The target is the tail completion protein.

Target sequence: MSNTLIRKALNSVVEELSASLSTNQRPIKVNWENVKGDHANGNGVYLEPYLLPAPTQFVGFQQKGRIYAGVYQVAVVFPAGAGTQYASELADAIATSAKWQGVKIAGAAFQLQDAPYTSSVIEDIDRARIVVSVLYNCCA

Starting binder sequence: NSPQYKRQRLVLIEVYDKLMKKLKRLKKALKDSDDGDEADYIIRQIGITLFRLKVVSELIEIYQ

Predicted starting complex, target first:
């Protein structure tokens, strides 16, 4: 068990969501964490996932047990000033997806801590974001 | 300290505020509860919410 396995499992959910939410007219791509994406010239919407792991706790006999907890953030990134309706609908679809409940990691008890949270609109110069936050813990 | 995490931190603060509002609602529900099984459920939910607040506050401090 590791934060690498948690990141991989959660990134797989985002990959599935980007595929299922994409259409020919509105493709949805993912700009993976610490990977340079070339979306600057597009008017489209893309996803930016980030894993924010809290310090791992060691528990139990001889401190061999692990509690991995944190927040997984999926930003819906869209053009600033073009309205928020489509991005808001995508964020809602991501936040309410049953796929978060289906995450399994072998040898570990993965659980969502709460229903995913949706942020207010966060505006930058050329882009805006609505961020879905998935609170998790994983005991192994 | 890192500007690349400024947006992540702002979102964490919003999550913290929502968890605090949830905690307030749970404490009120416990105060108003007349049923022992319901009260036990609410106490468990308070404990879970306090754990979530601990995790989120640790992350806010890390990404400050």
């Amino acid at each position: 068990m590791s934060n690498t396995l948690i990141r991989k499992a959660l990134n797989s959910v985002v990959e599935e969501l980007s595929a299922s939410l994409s259409t020919n007219q509105r493709p949805i791509k993912v700009n993976w964490e610490n990977v340079k994406g070339d979306h600057a010239n597009g008017n489209g919407v893309y996803l930016e996932p980030y894993l924010l792991p809290a310090p791992t706790q060691f528990v139990g006999f001889q401190q061999k047990g692990r509690i991995y907890a944190g927040v997984y953030q999926v930003a819906v990134v869209f053009p600033a000033g073009a309205g928020t309706q489509y991005a808001s609908e995508l964020a809602d679809a991501i936040a309410t997806s049953a796929k978060w409940q289906g995450v399994k990691i072998a040898g570990a008890a993965f659980q969502l801590q709460d229903a995913p949270y949706t942020s207010s609109v966060i505006e930058d110069i050329d882009r805006a974001r609505i961020v879905v936050s998935v609170l998790y813990n994983c005991c192994a | 300290n890192s500007p690349q995490y400024k947006r992540q931190r702002l979102v964490l603060i919003e999550v913290y505020d929502k968890l605090m509002k949830k905690l307030k609602r749970l404490k009120k529900a416990l105060k108003d509860s007349d049923d022992g099984d319901e009260a036990d459920y609410i106490i468990r939910q308070i404990g879970i919410t306090l754990f979530r607040l601990k995790v989120v506050s640790e992350l806010i401090e890390i990404y400050q």

Every structure and binding effect described here is predicted by computation, not measured.

The first mutant combines V11A and E58Q. Binder V11, in helix 1, rests against target Q73, S119 and V131, while E58, in helix 2, only grazes target A54 and P55. Predicted binding is improved, and this becomes the working design. A11 touches just target V131, Q58 stays peripheral, and binder L10 reaches target I122, though binder K22 loses its salt bridge to target D114. The smaller alanine may let helix 1 settle better.

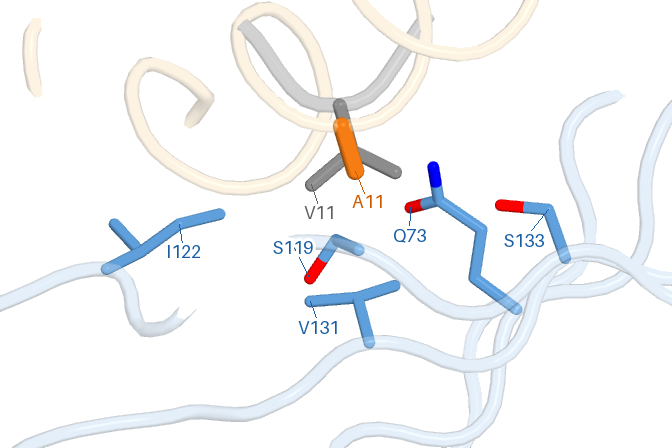
V11A, with the old side chain gray, the new one orange, and target Q73, S119, I122, V131 and S133 blue. The close-ups each come from a single predicted structure, whose polar contacts are dashed; the text follows the consensus of the predictions, so the two can differ.

Next come K6R and R52L. Binder K6 has no steady partner, whereas R52 touches target L135, hydrogen-bonds to the target Q113 backbone and pairs with target D114. The replacements are expected to enhance affinity, and both are kept. R6 engages target D124 and the E123 backbone, binder L52 lies against target Q113 and L135, and binder K22 regains target D114. Either replacement could be responsible.

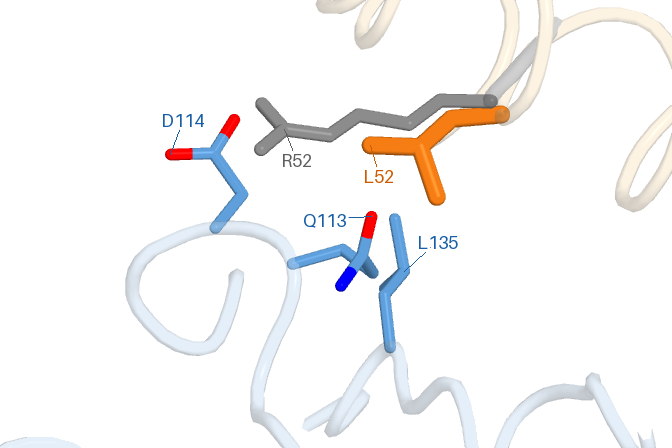
R52L beside target Q113, D114 and L135.

A11H and L59W alter the alanine facing target V131 and a helix 2 leucine nestled among target L52, A54, G70 and V71. This mutant is a far poorer predicted binder and is dropped. No reliable bound arrangement emerges, plausibly because one or both rings are too large to fit.

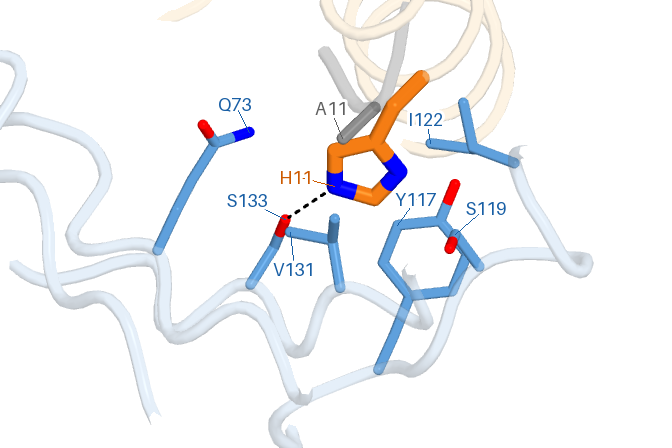
A11H among target Q73, S119, V131 and S133.

R7P comes with Q58E. Binder R7 pairs with target D124 but lies against the likewise positive target R129, and Q58 touches target P55. Predicted binding is essentially unchanged, so the working design stands. P7 still meets target R129, E58 makes little contact, and neither binder position 6 nor 7 pairs with target D124. Those salt bridges may be dispensable, or reduced repulsion may offset their loss.

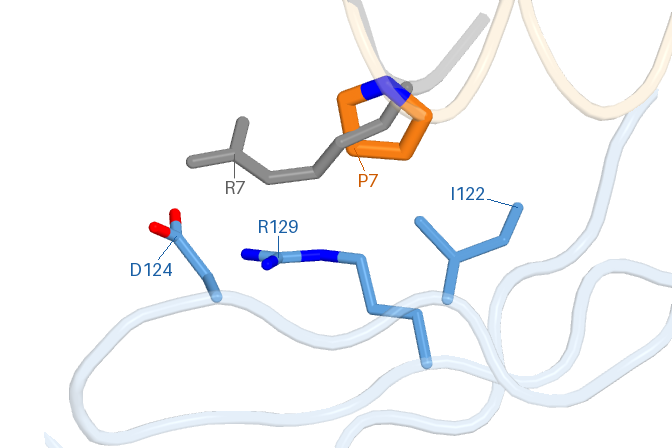
R7P near target I122, D124 and R129.

Q8I, F51Y and L52N change binder residues that touch, respectively, target Y50 and Q73, I67 and A69, and Q113 and L135. The mutant is predicted to bind more tightly and becomes the working design. I8 meets target L52 and retains the backbone hydrogen bond to target Q73, while Y51 and N52 hydrogen-bond to target N137 and Q113. Both nonpolar packing and pairing with the target's amides may help, though no replacement is isolated.

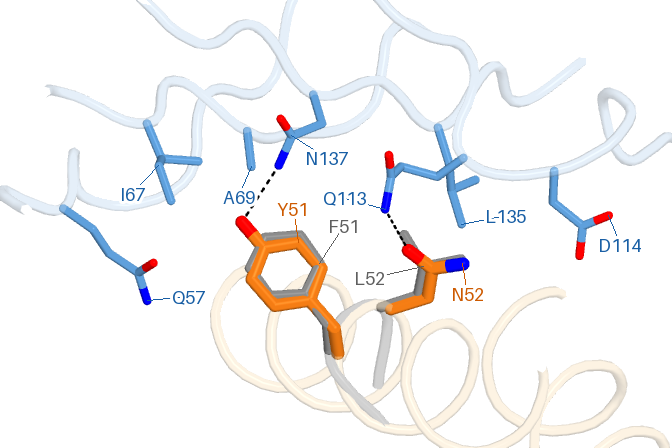
F51Y and L52N with target A69, Q113, L135 and N137.

K18H, Y51F and N52F replace binder side chains that hydrogen-bond to the target at the T118 backbone, N137 and Q113, respectively. Predicted binding stays about the same, and none is kept. The bonds disappear, but H18 still touches target Y117, F51 retains target A69, and F52 extends to target Y136. Added packing may compensate for the lost polar contacts.

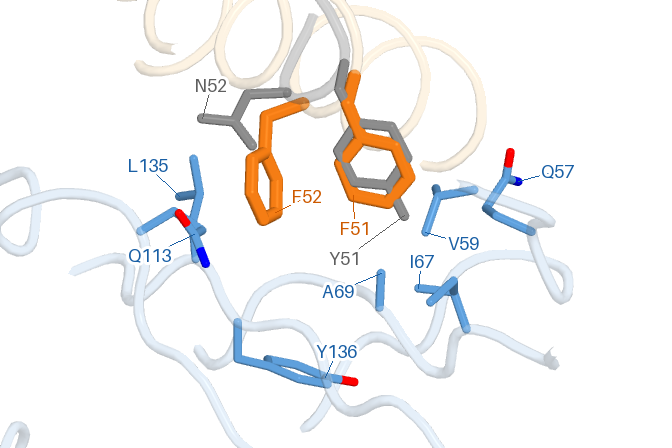
N52F and Y51F with target A69, Q113, L135 and Y136.

E14D is paired with V55M. Binder E14 lies against target S119 and hydrogen-bonds to the side chain and backbone of target S120, while V55 touches target G70. Expected affinity is about the same, leaving the working design in place. D14 preserves the glutamate's bonds. M55 spreads onto target A54, A69 and L135, but losses at binder I8, Y51 and L59 may cancel that gain.

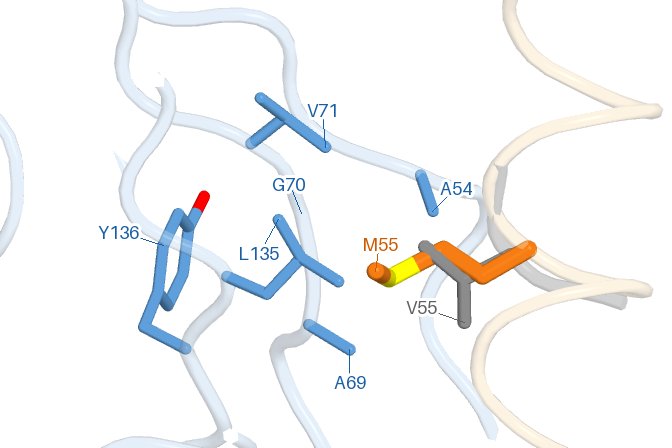
V55M among target A54, A69, G70 and L135.

I8P and I62T replace one isoleucine that contacts target L52 and Q73 and another with no steady partner. Predicted binding is reduced, and both are discarded. P8 packs against target Y50 instead, keeping the backbone bond to target Q73, and T62 stays off the interface. Proline is the likelier cause, since it gives up the isoleucine's packing and can strain a helix.

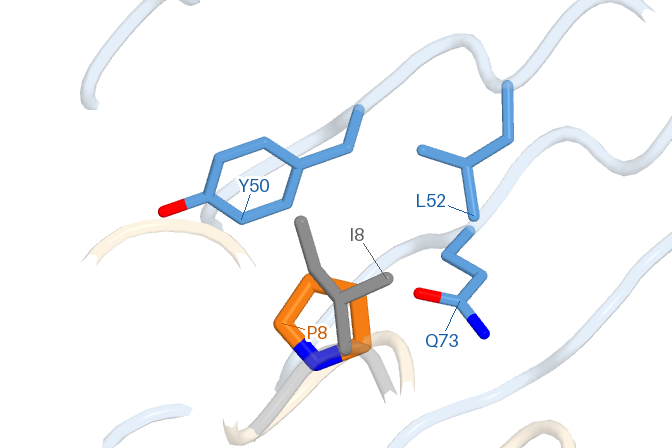
I8P beside target Y50, L52 and Q73.

Q4H and I48L affect a glutamine hydrogen-bonded to target Y50 and an isoleucine that just brushes target Q113. Predicted binding is effectively unchanged, and neither is adopted. H4 leans on target Y50 without the bond and L48 remains marginal, suggesting that these edge contacts matter little.

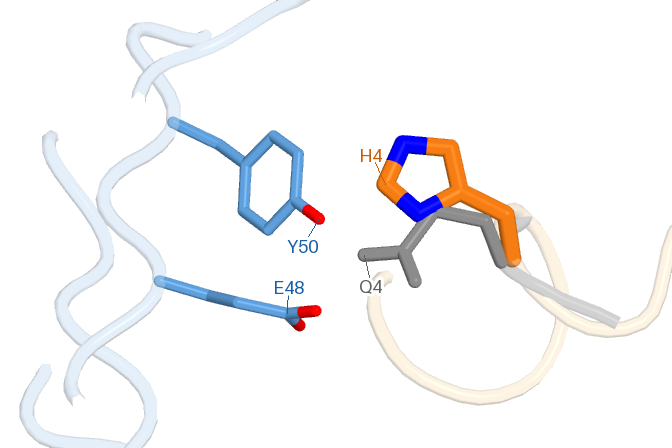
Q4H near target E48 and Y50.

R7L and L12I replace the arginine beside target D124 and R129 and a helix 1 leucine resting on target L52 and V71. This mutant is expected to be a much weaker binder and is set aside. L7 touches target I122 and R129, I12 retains only target V71, and binder Y51 loses its contacts. Because position 7 tolerates proline, suspicion falls on isoleucine, whose branch near the backbone may fit poorly.

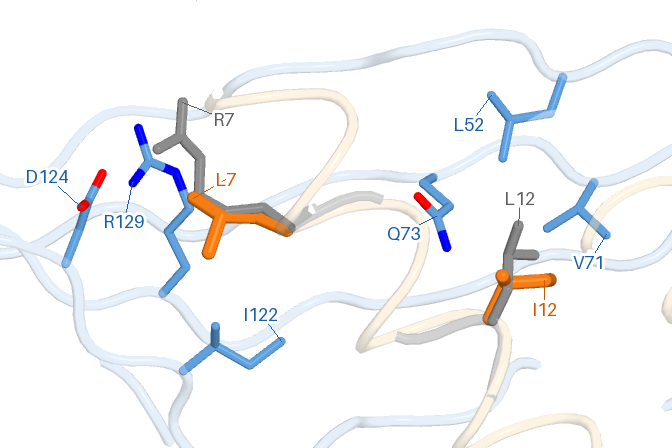
R7L and L12I with target L52, V71, I122 and R129.

Q4Y and E14T change the binder's hydrogen-bond partners for target Y50 and S120. The pair is expected to reduce affinity and is not kept. Y4 and T14 still touch target Y50 and S119, respectively, but form no hydrogen bonds. Since Q4H sheds its bond without evident cost, threonine's failure to engage target S120 is the likelier explanation.

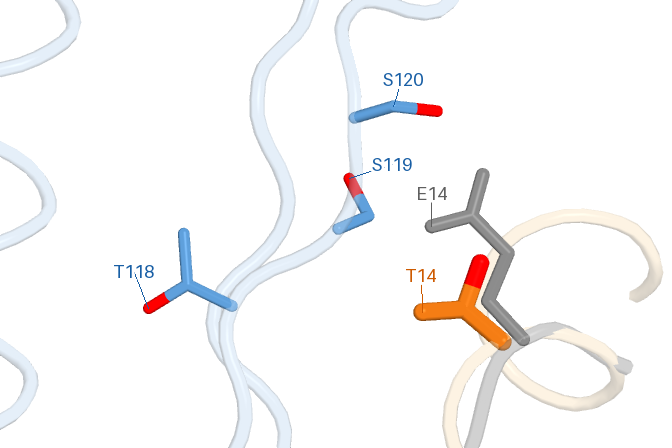
E14T beside target T118, S119 and S120.

R6A, N52V and Y63R alter the binder residues that pair with target D124, hydrogen-bond to target Q113 and cover target L52, respectively. The mutant is predicted to bind more weakly, so the working design stays. A6 loses contact, V52 packs without a hydrogen bond, and R63 scarcely reaches target L52. Earlier mutants tolerate losing those polar contacts, which hints that the tyrosine's packing matters.

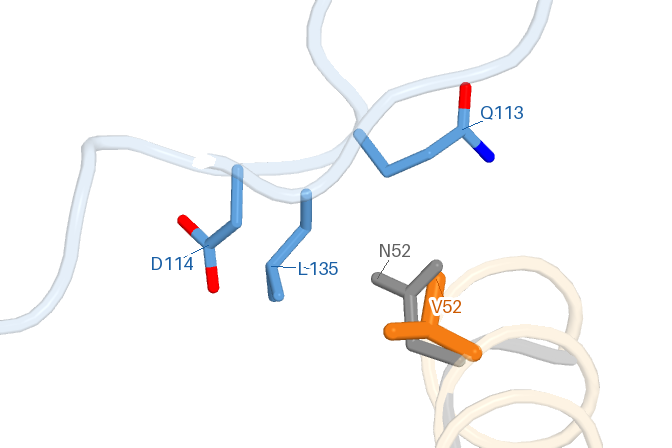
N52V with target Q113, D114 and L135.

I8Y and N52Q enlarge the isoleucine on target L52 and Q73 and the asparagine on target Q113 and L135. Predicted binding is greatly reduced, and both are dropped. Y8 trades target L52 for Y50, Q52 bonds to the target Q113 backbone, and binder Y51 and V55 lose their contacts. The added bulk may unseat helix 2.

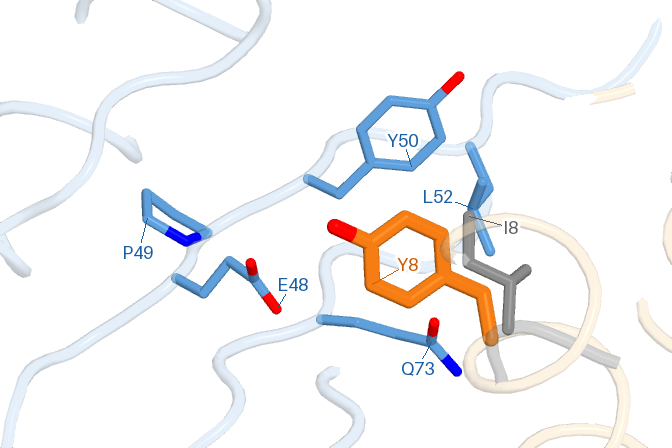
I8Y among target Y50, L52 and Q73.

R7Y and L59N replace the arginine next to target D124 and R129 and the leucine spanning target L52, A54, G70 and V71. The result is a poorer predicted binder and is not retained. Y7 hydrogen-bonds to target E48 and packs more widely, but N59 contacts only target L52. A polar amide probably fills the leucine's nonpolar site badly.

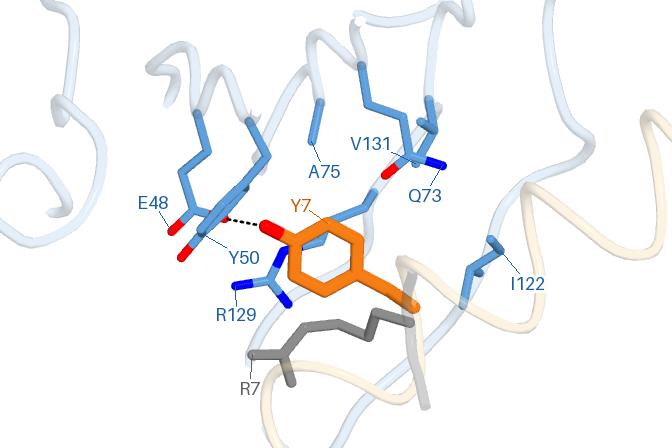
R7Y with target E48, A75, I122 and R129.

R7K, E14A and K22I change the binder's partners for target D124, S120 and D114, respectively. Together they are expected to reduce affinity, and none is carried forward. K7 keeps its salt bridge, A14 forms no hydrogen bonds, and I22 turns to target Y117. As with E14T, losing the hold on target S120 is a plausible cause.

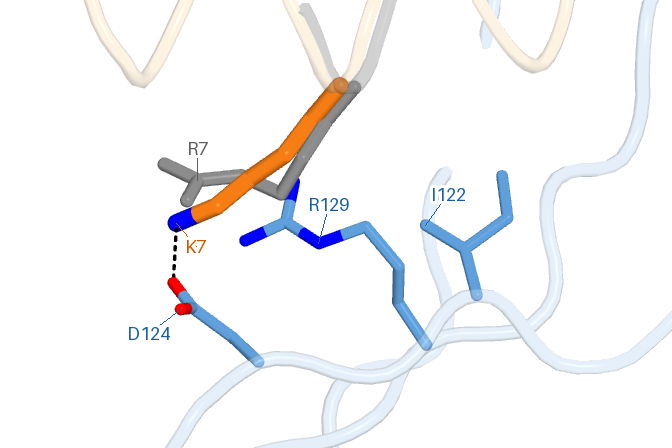
R7K near target I122, D124 and R129.

R7Q, K18Y and N52Q replace binder residues bonded to the target at D124, the T118 backbone and Q113. This mutant is expected to be a weaker binder and is discarded. Q7 hydrogen-bonds to target R129, Y18 touches only target Y117, and Q52 bonds to the target Q113 backbone. Binder Y51 loses target N137, as in the other N52Q mutant, but the contacts single out no cause.

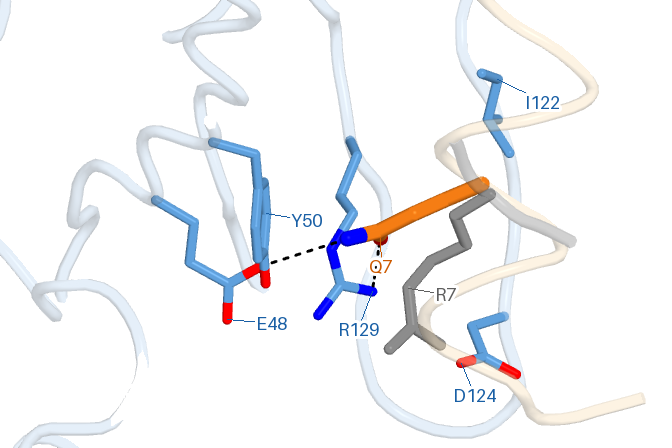
R7Q near target I122, D124 and R129.

The best design overall carries K6R, Q8I, A11 in place of V11, F51Y, R52N and E58Q, and is predicted to bind far more tightly than the start.

Final binder sequence: NSPQYRRIRLALIEVYDKLMKKLKRLKKALKDSDDGDEADYIIRQIGITLYNLKVVSQLIEIYQ

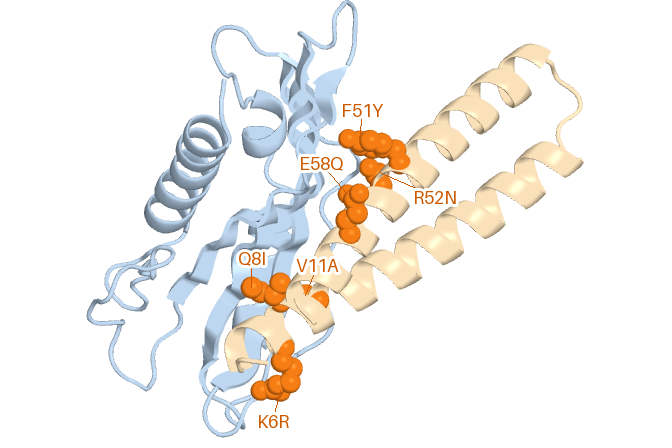
The final complex, with the target pale blue, the binder pale orange and side chains that differ from the start as orange spheres.

The predictions favor a closely fitted nonpolar core: binder I8, L12, L59 and Y63 around target L52, a small A11 against target V131, and V15 and L19 on target Y117. They also favor a carboxylate at binder position 14 to bond with target S120. Binder Y51 and N52 suit target N137 and Q113, though a mutant with phenylalanine at both fares similarly. Binder positions 4, 48 and 58 appear tolerant, and salt bridges to target D124 seem optional. Because the replacements come in groups, the cautions are inferences: avoid large rings at 8, 11 and 59, proline at 8, isoleucine at 12, glutamine at 52, and polar or charged substitutes for L59 and Y63.